Interviewer: The target is an HNH endonuclease from Agaricomycetes: MAEVESSPATIEINDALFCQHYKEVCAICGYDGREENDAFFGFDPIDREGIEAPSATINKDGDYQCKKHALTACNQCYGWKKQITRLRTQAKKAGKK

The starting binder is a nanobody: EVQLLESGGGEVQPGGSLRLSCAASGFTISSVNMSWYRQAPGKQREWVSTINISGSTYYAESVKGRFTISRDNAKNTLYLQMSSLRAEDTAVYYCAALLRPPGSRQYYAYWGQGTLVTVKP

Where do they meet?

Designer: The binder's CDR3 and the framework residue W111 run alongside the target from E5 to T10, pairing backbone to backbone. Binder R105 reaches target E12 and E36, while binder W47 and L98 rest on the target loop from I28 to Y31. Numbering is sequential along each chain, not by an antibody scheme. Structures and outcomes alike are computed rather than measured, with each effect judged by comparing predicted interfaces.

Interviewer: What does the binder mutation Y107R, in CDR3, do?

Designer: Computed binding goes down. The tyrosine pairs its backbone with target A9, lies against T10 and hydrogen-bonds to E36. Arginine might seem suited to that acidic neighbour, but the variant cannot be placed reliably, so the cause is unclear. The parent sequence, meaning the best design so far, stays unchanged.

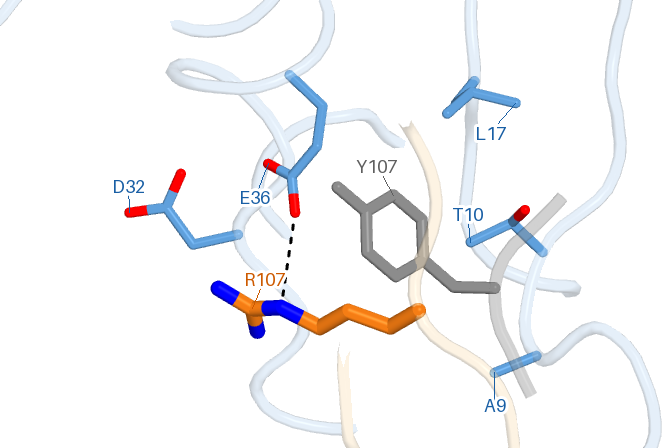
Y107R near target A9, T10 and E36, with the old side chain gray, the new one orange and target residues blue. Here and below, any dashes link polar atoms that lie close in one sampled model; only those that persist from model to model count as bonds in the text.

Interviewer: What about Q106G with A109F, both in CDR3?

Designer: Computed binding goes up, and both enter the parent sequence. Binder position 106 only grazes the target either way. F109 keeps the backbone hydrogen bond to target S7 and adds packing against A9 and C29. Burying that ring plausibly helps, though this step cannot separate the mutations.

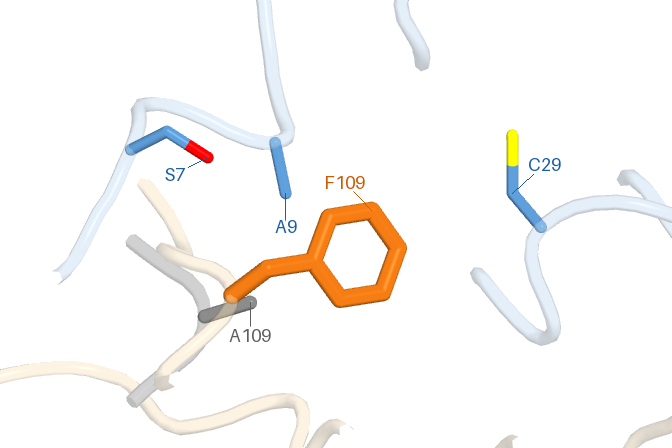
A109F beside target S7, A9 and C29.

Interviewer: And N33P in CDR1, together with Y107S?

Designer: This pair raises computed binding and is carried forward. Proline gives up asparagine's hydrogen bond to target G30 but still rests against it. Serine sheds the tyrosine's packing on target T10 and Y31 while keeping backbone bonds to A9 and T10. The ring therefore seems dispensable, but the contacts don't explain the gain.

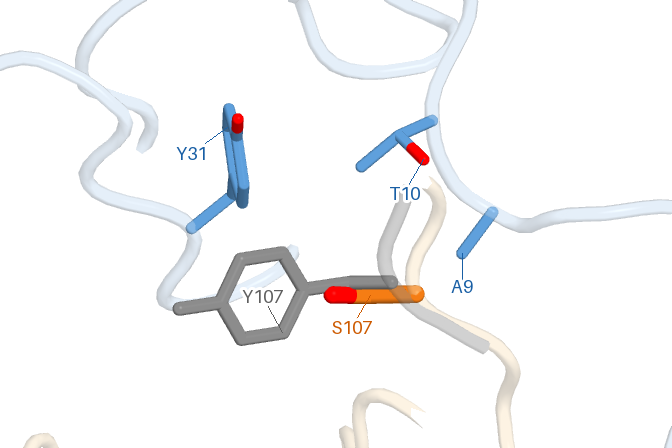
Y107S with target A9, T10 and Y31.

Interviewer: How do L98A and G106R fare in CDR3?

Designer: Computed binding drops sharply, so neither is kept. In the parent sequence, L98 packs against target Y31 and G106 brushes target T10. The variant has no dependable placement. Lost packing or crowding by the arginine could each be responsible.

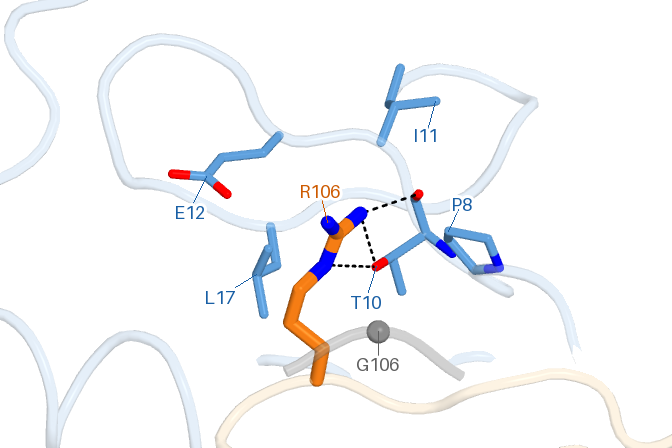
G106R among target P8, T10, E12 and L17.

Interviewer: What does L98A do alone?

Designer: It also sends computed binding far down. Alanine makes no lasting contact with the target, apparently being too short to reach its Y31. This isolates the leucine and suggests that its nonpolar contact with that ring matters a great deal.

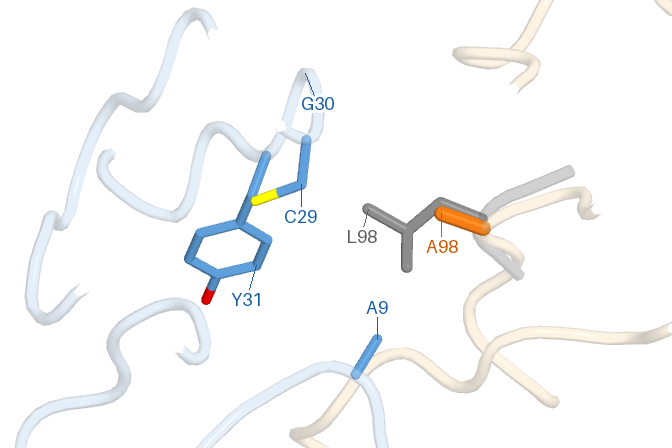
L98A facing target C29, G30 and Y31.

Interviewer: Suppose the step is S35N in CDR1 with S107G.

Designer: Computed binding falls a long way. Binder position 35 merely trades a glancing touch on target I28 for one on C29. Glycine keeps the backbone pairing with target A9 but loses the bond to T10. Its flexibility may loosen the paired stretch, though the asparagine could contribute too.

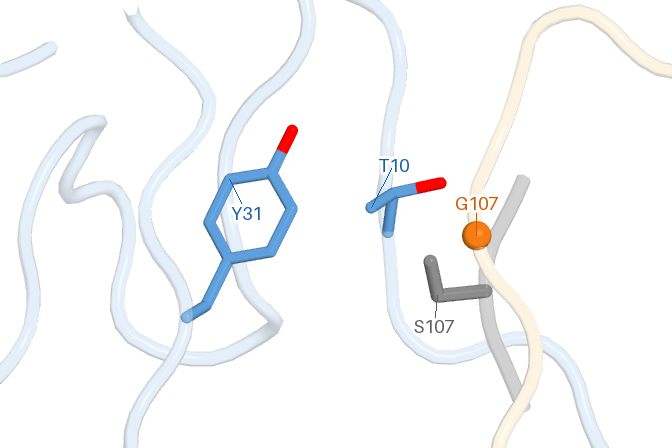
S107G next to target T10 and Y31.

Interviewer: What happens with L98F?

Designer: There is a large fall in computed binding. Phenylalanine still meets target Y31 and also reaches A9 and C29, so touching more is not necessarily fitting better. Binder F109 already covers those residues, and the rings may compete for room. With alanine apparently too small and phenylalanine too bulky, leucine stays.

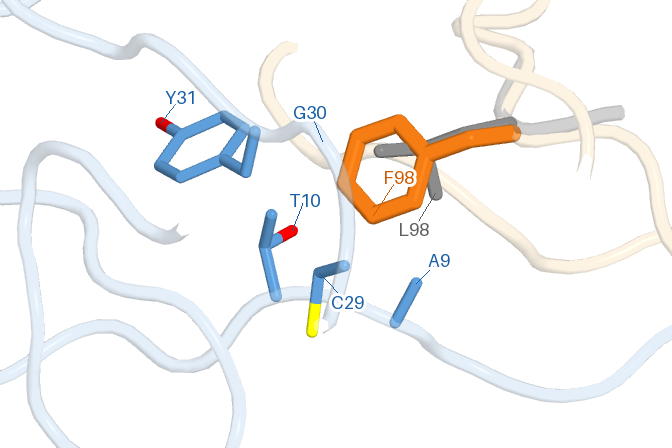
L98F with target A9, C29 and Y31.

Interviewer: And T50Y, in CDR2?

Designer: Computed binding goes down steeply. Threonine hydrogen-bonds to the backbone of target I28, whereas the tyrosine variant finds no trustworthy arrangement. Tyrosine has a hydroxyl too, but at the end of a large ring, probably too far out for the same bond.

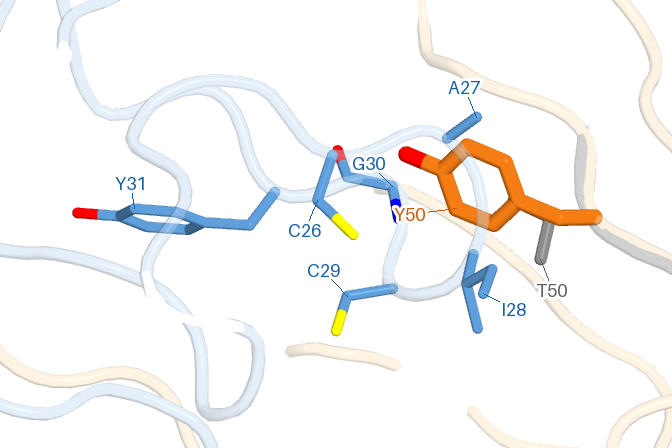
T50Y laid onto the parent's pose, near target A27, I28 and C29.

Interviewer: What if L98F comes with F109M?

Designer: Computed binding is again far lower. F98 spreads over target A9, T10, C29 and Y31. Methionine lacks F109's packing on target A9 and C29, and its backbone pairs with S7, where this prediction of the parent shows E5. A more flexible neighbour does not rescue F98, so competition between rings is unlikely to be the whole explanation.

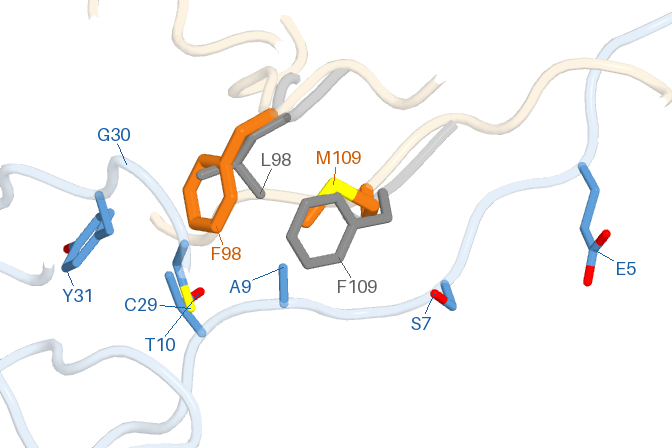
L98F and F109M around target S7, A9, C29 and Y31.

Interviewer: How about S35D with R105K, in CDR1 and CDR3?

Designer: They cut computed binding heavily. Binder S35 hardly meets target I28, but R105 forms salt bridges with target E12 and E36, hydrogen-bonds to the D15 backbone and lies against L17 and F40. The variant's placement is uncertain. Lysine keeps the charge without arginine's broad, flat hydrogen-bonding group, which may matter, as may adding an aspartate near an acidic target.

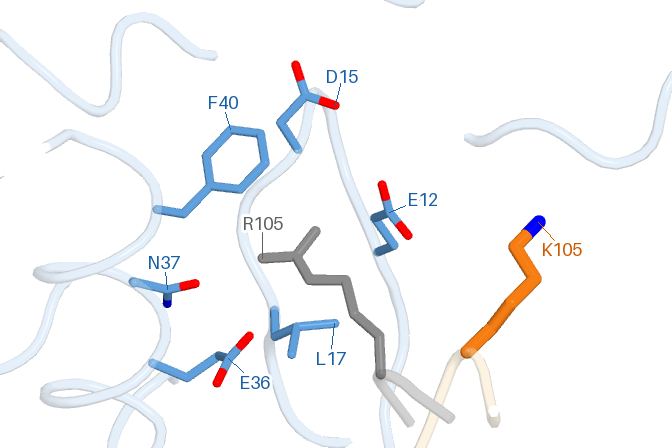
R105K laid onto the parent's pose, among target E12, D15 and E36.

Interviewer: What comes of S35K with Y110T, at the end of CDR3?

Designer: A big decrease in computed binding. Lysine now presses on target C29, and binder F109 loses its own contact there. Y110 covers target A2 and V4, while threonine reaches only V4. Displacement of F109 and loss of the tyrosine's surface are both plausible causes.

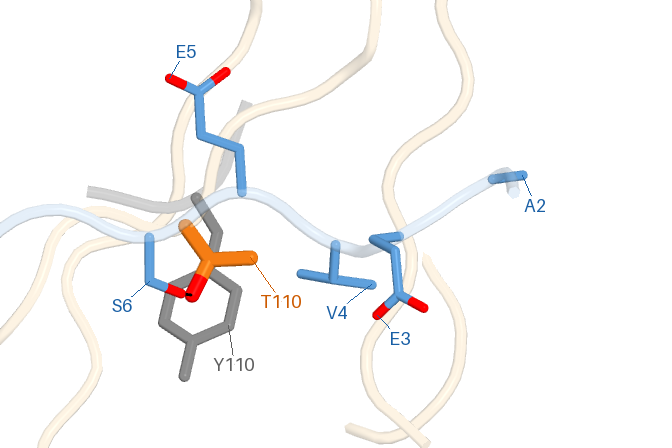
Y110T alongside target A2, V4 and S6.

Interviewer: And L98F paired with G106A?

Designer: Computed binding goes down by a wide margin. F98 contacts target A9 and T10 as well as Y31, and alanine settles against target P8, where glycine only skimmed T10. Since L98F is very costly alone, this says little about the alanine.

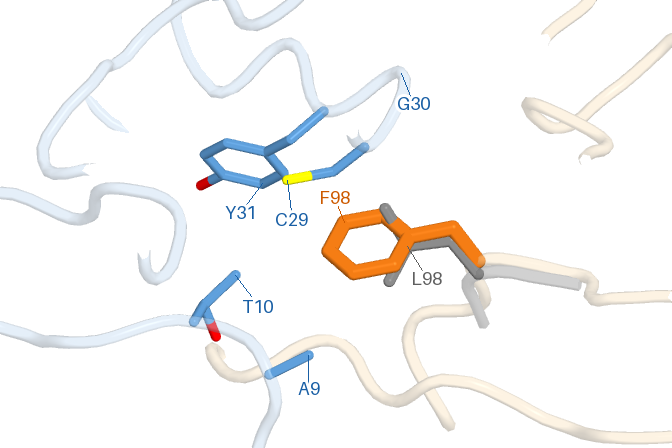
L98F near target A9, T10 and Y31.

Interviewer: What do R105F and Y108R do in CDR3?

Designer: They lower computed binding greatly, leaving no reliable model of the complex. Phenylalanine cannot reproduce the salt bridges to target E12 and E36. The other mutation removes a ring that lies over target V4, S7 and P8. Either loss could count.

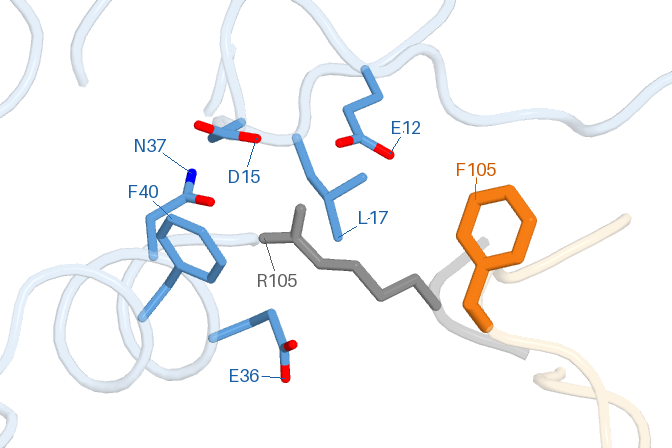
R105F laid onto the parent's pose, with target E12, L17, E36 and F40.

Interviewer: What about alanines, R105A and S107A?

Designer: Computed binding plunges. A107 retains serine's backbone bonds to target A9 and T10. A105 loses the arginine's whole network and just grazes target L17, while binder E1 picks up a contact with target M1. The contacts point toward the missing arginine, although it isn't changed alone.

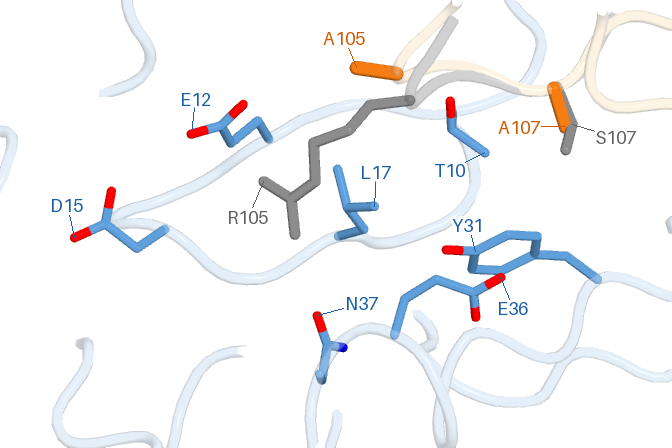
R105A and S107A with target T10, E12, L17 and E36.

Interviewer: Take R105Y with Y110H.

Designer: Computed binding ends up far below the parent's. The variant has no clear docking position, so I can only infer why. Tyrosine can donate a hydrogen bond but offers no positive charge to target E12 and E36, and histidine is smaller and more polar than the ring it replaces against target A2 and V4.

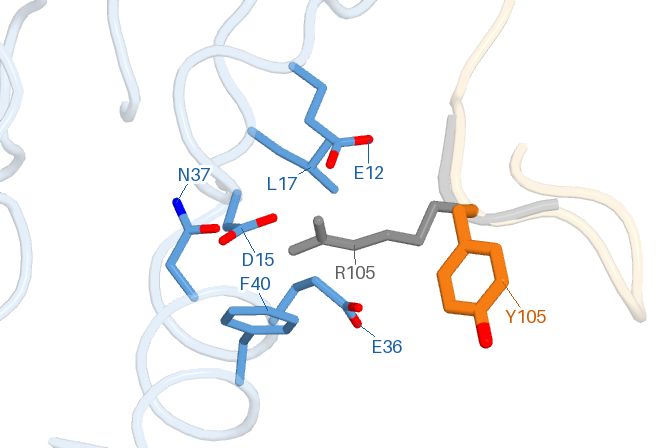
R105Y laid onto the parent's pose, beside target E12, D15 and E36.

Interviewer: And T50S with R105V?

Designer: Down goes computed binding, by a lot. Serine could in principle keep threonine's bond to target I28, whereas valine is short and uncharged, unable to span target E12 and E36. That makes valine the likelier cause, but there is no credible placement to check against.

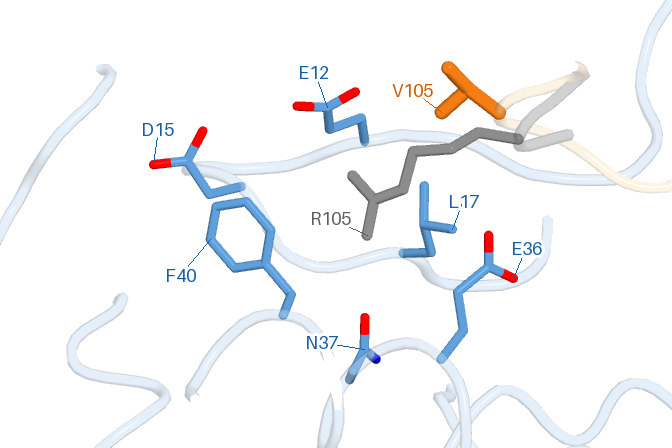
R105V among target E12, L17, E36 and F40.

Interviewer: How does G106P with S107R turn out?

Designer: Computed binding declines severely, and the parent sequence stands. Proline gains packing on target P8. R107 keeps the backbone bonds, leans on target Y31 and forms a salt bridge with E36, but binder R105 loses its bridge to that same glutamate. The new arginine may be displacing a better-placed one, or proline may strain the loop.

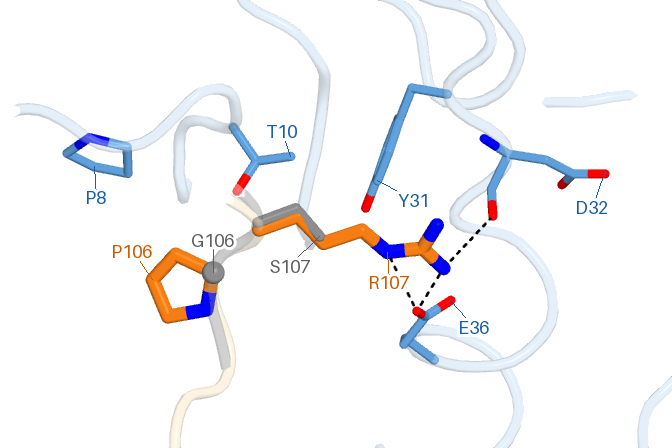
G106P and S107R near target P8, Y31 and E36.

Interviewer: What does I53T do in CDR2?

Designer: Computed binding goes up, and the mutation joins the parent sequence. Neither isoleucine nor the smaller, more polar threonine touches the target consistently, so the contacts offer no explanation.

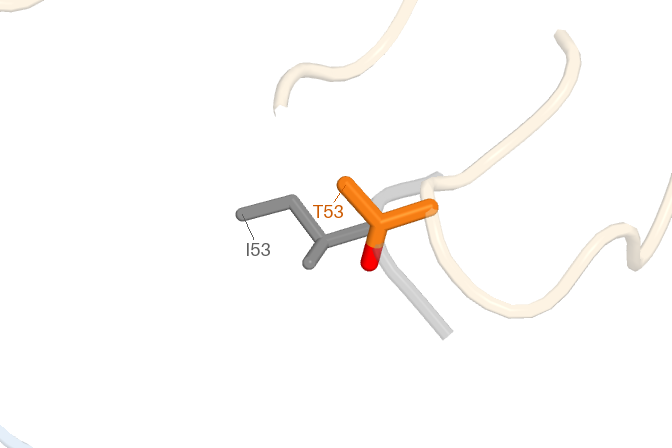
I53T, with no target residue close enough to be drawn.

Interviewer: And Y108F?

Designer: Computed binding is essentially unchanged, so tyrosine is retained. Both rings lie against target S7 and P8, which suggests that the hydroxyl adds little.

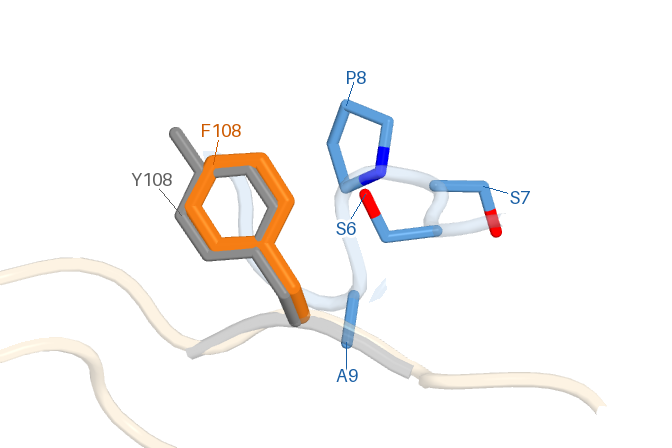
Y108F against target S7 and P8.

Interviewer: Which design comes out best overall?

Designer: The one carrying N33P, I53T, Q106G, Y107S and A109F. Its computed binding is far above the start's, and its interface is predicted with confidence. Its sequence is: EVQLLESGGGEVQPGGSLRLSCAASGFTISSVPMSWYRQAPGKQREWVSTINTSGSTYYAESVKGRFTISRDNAKNTLYLQMSSLRAEDTAVYYCAALLRPPGSRGSYFYWGQGTLVTVKP

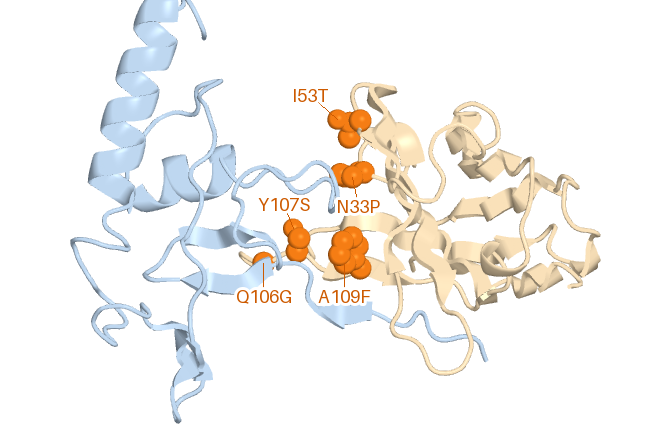
The whole final complex, with the target pale blue, the binder pale orange and side chains that differ from the start as orange spheres.

Interviewer: So what does this target want from a binder?

Designer: The predictions favor backbone pairing from binder positions 107, 109 and 111 to target A9, S7 and E5. Along that stretch, a small serine suffices at 107, tyrosine or phenylalanine serves at 108, and the best design has aromatic side chains at 109 to 111, with F109 covering target A9 and C29. They favor leucine at 98 against target Y31, and arginine at 105 between target E12 and E36, although every replacement of that arginine comes with a second mutation. Binder P33, W47, T50 and Y58 hold the target loop from A27 to G30.

They disfavor shrinking binder 98 to alanine or enlarging it to phenylalanine, a bulky tyrosine at 50, and arginine at 107. Keeping binder S35 and G106 also looks prudent, though that evidence comes only from paired mutations. Above all, added contacts are no guarantee of better predicted binding, especially where they displace those of binder R105 or F109.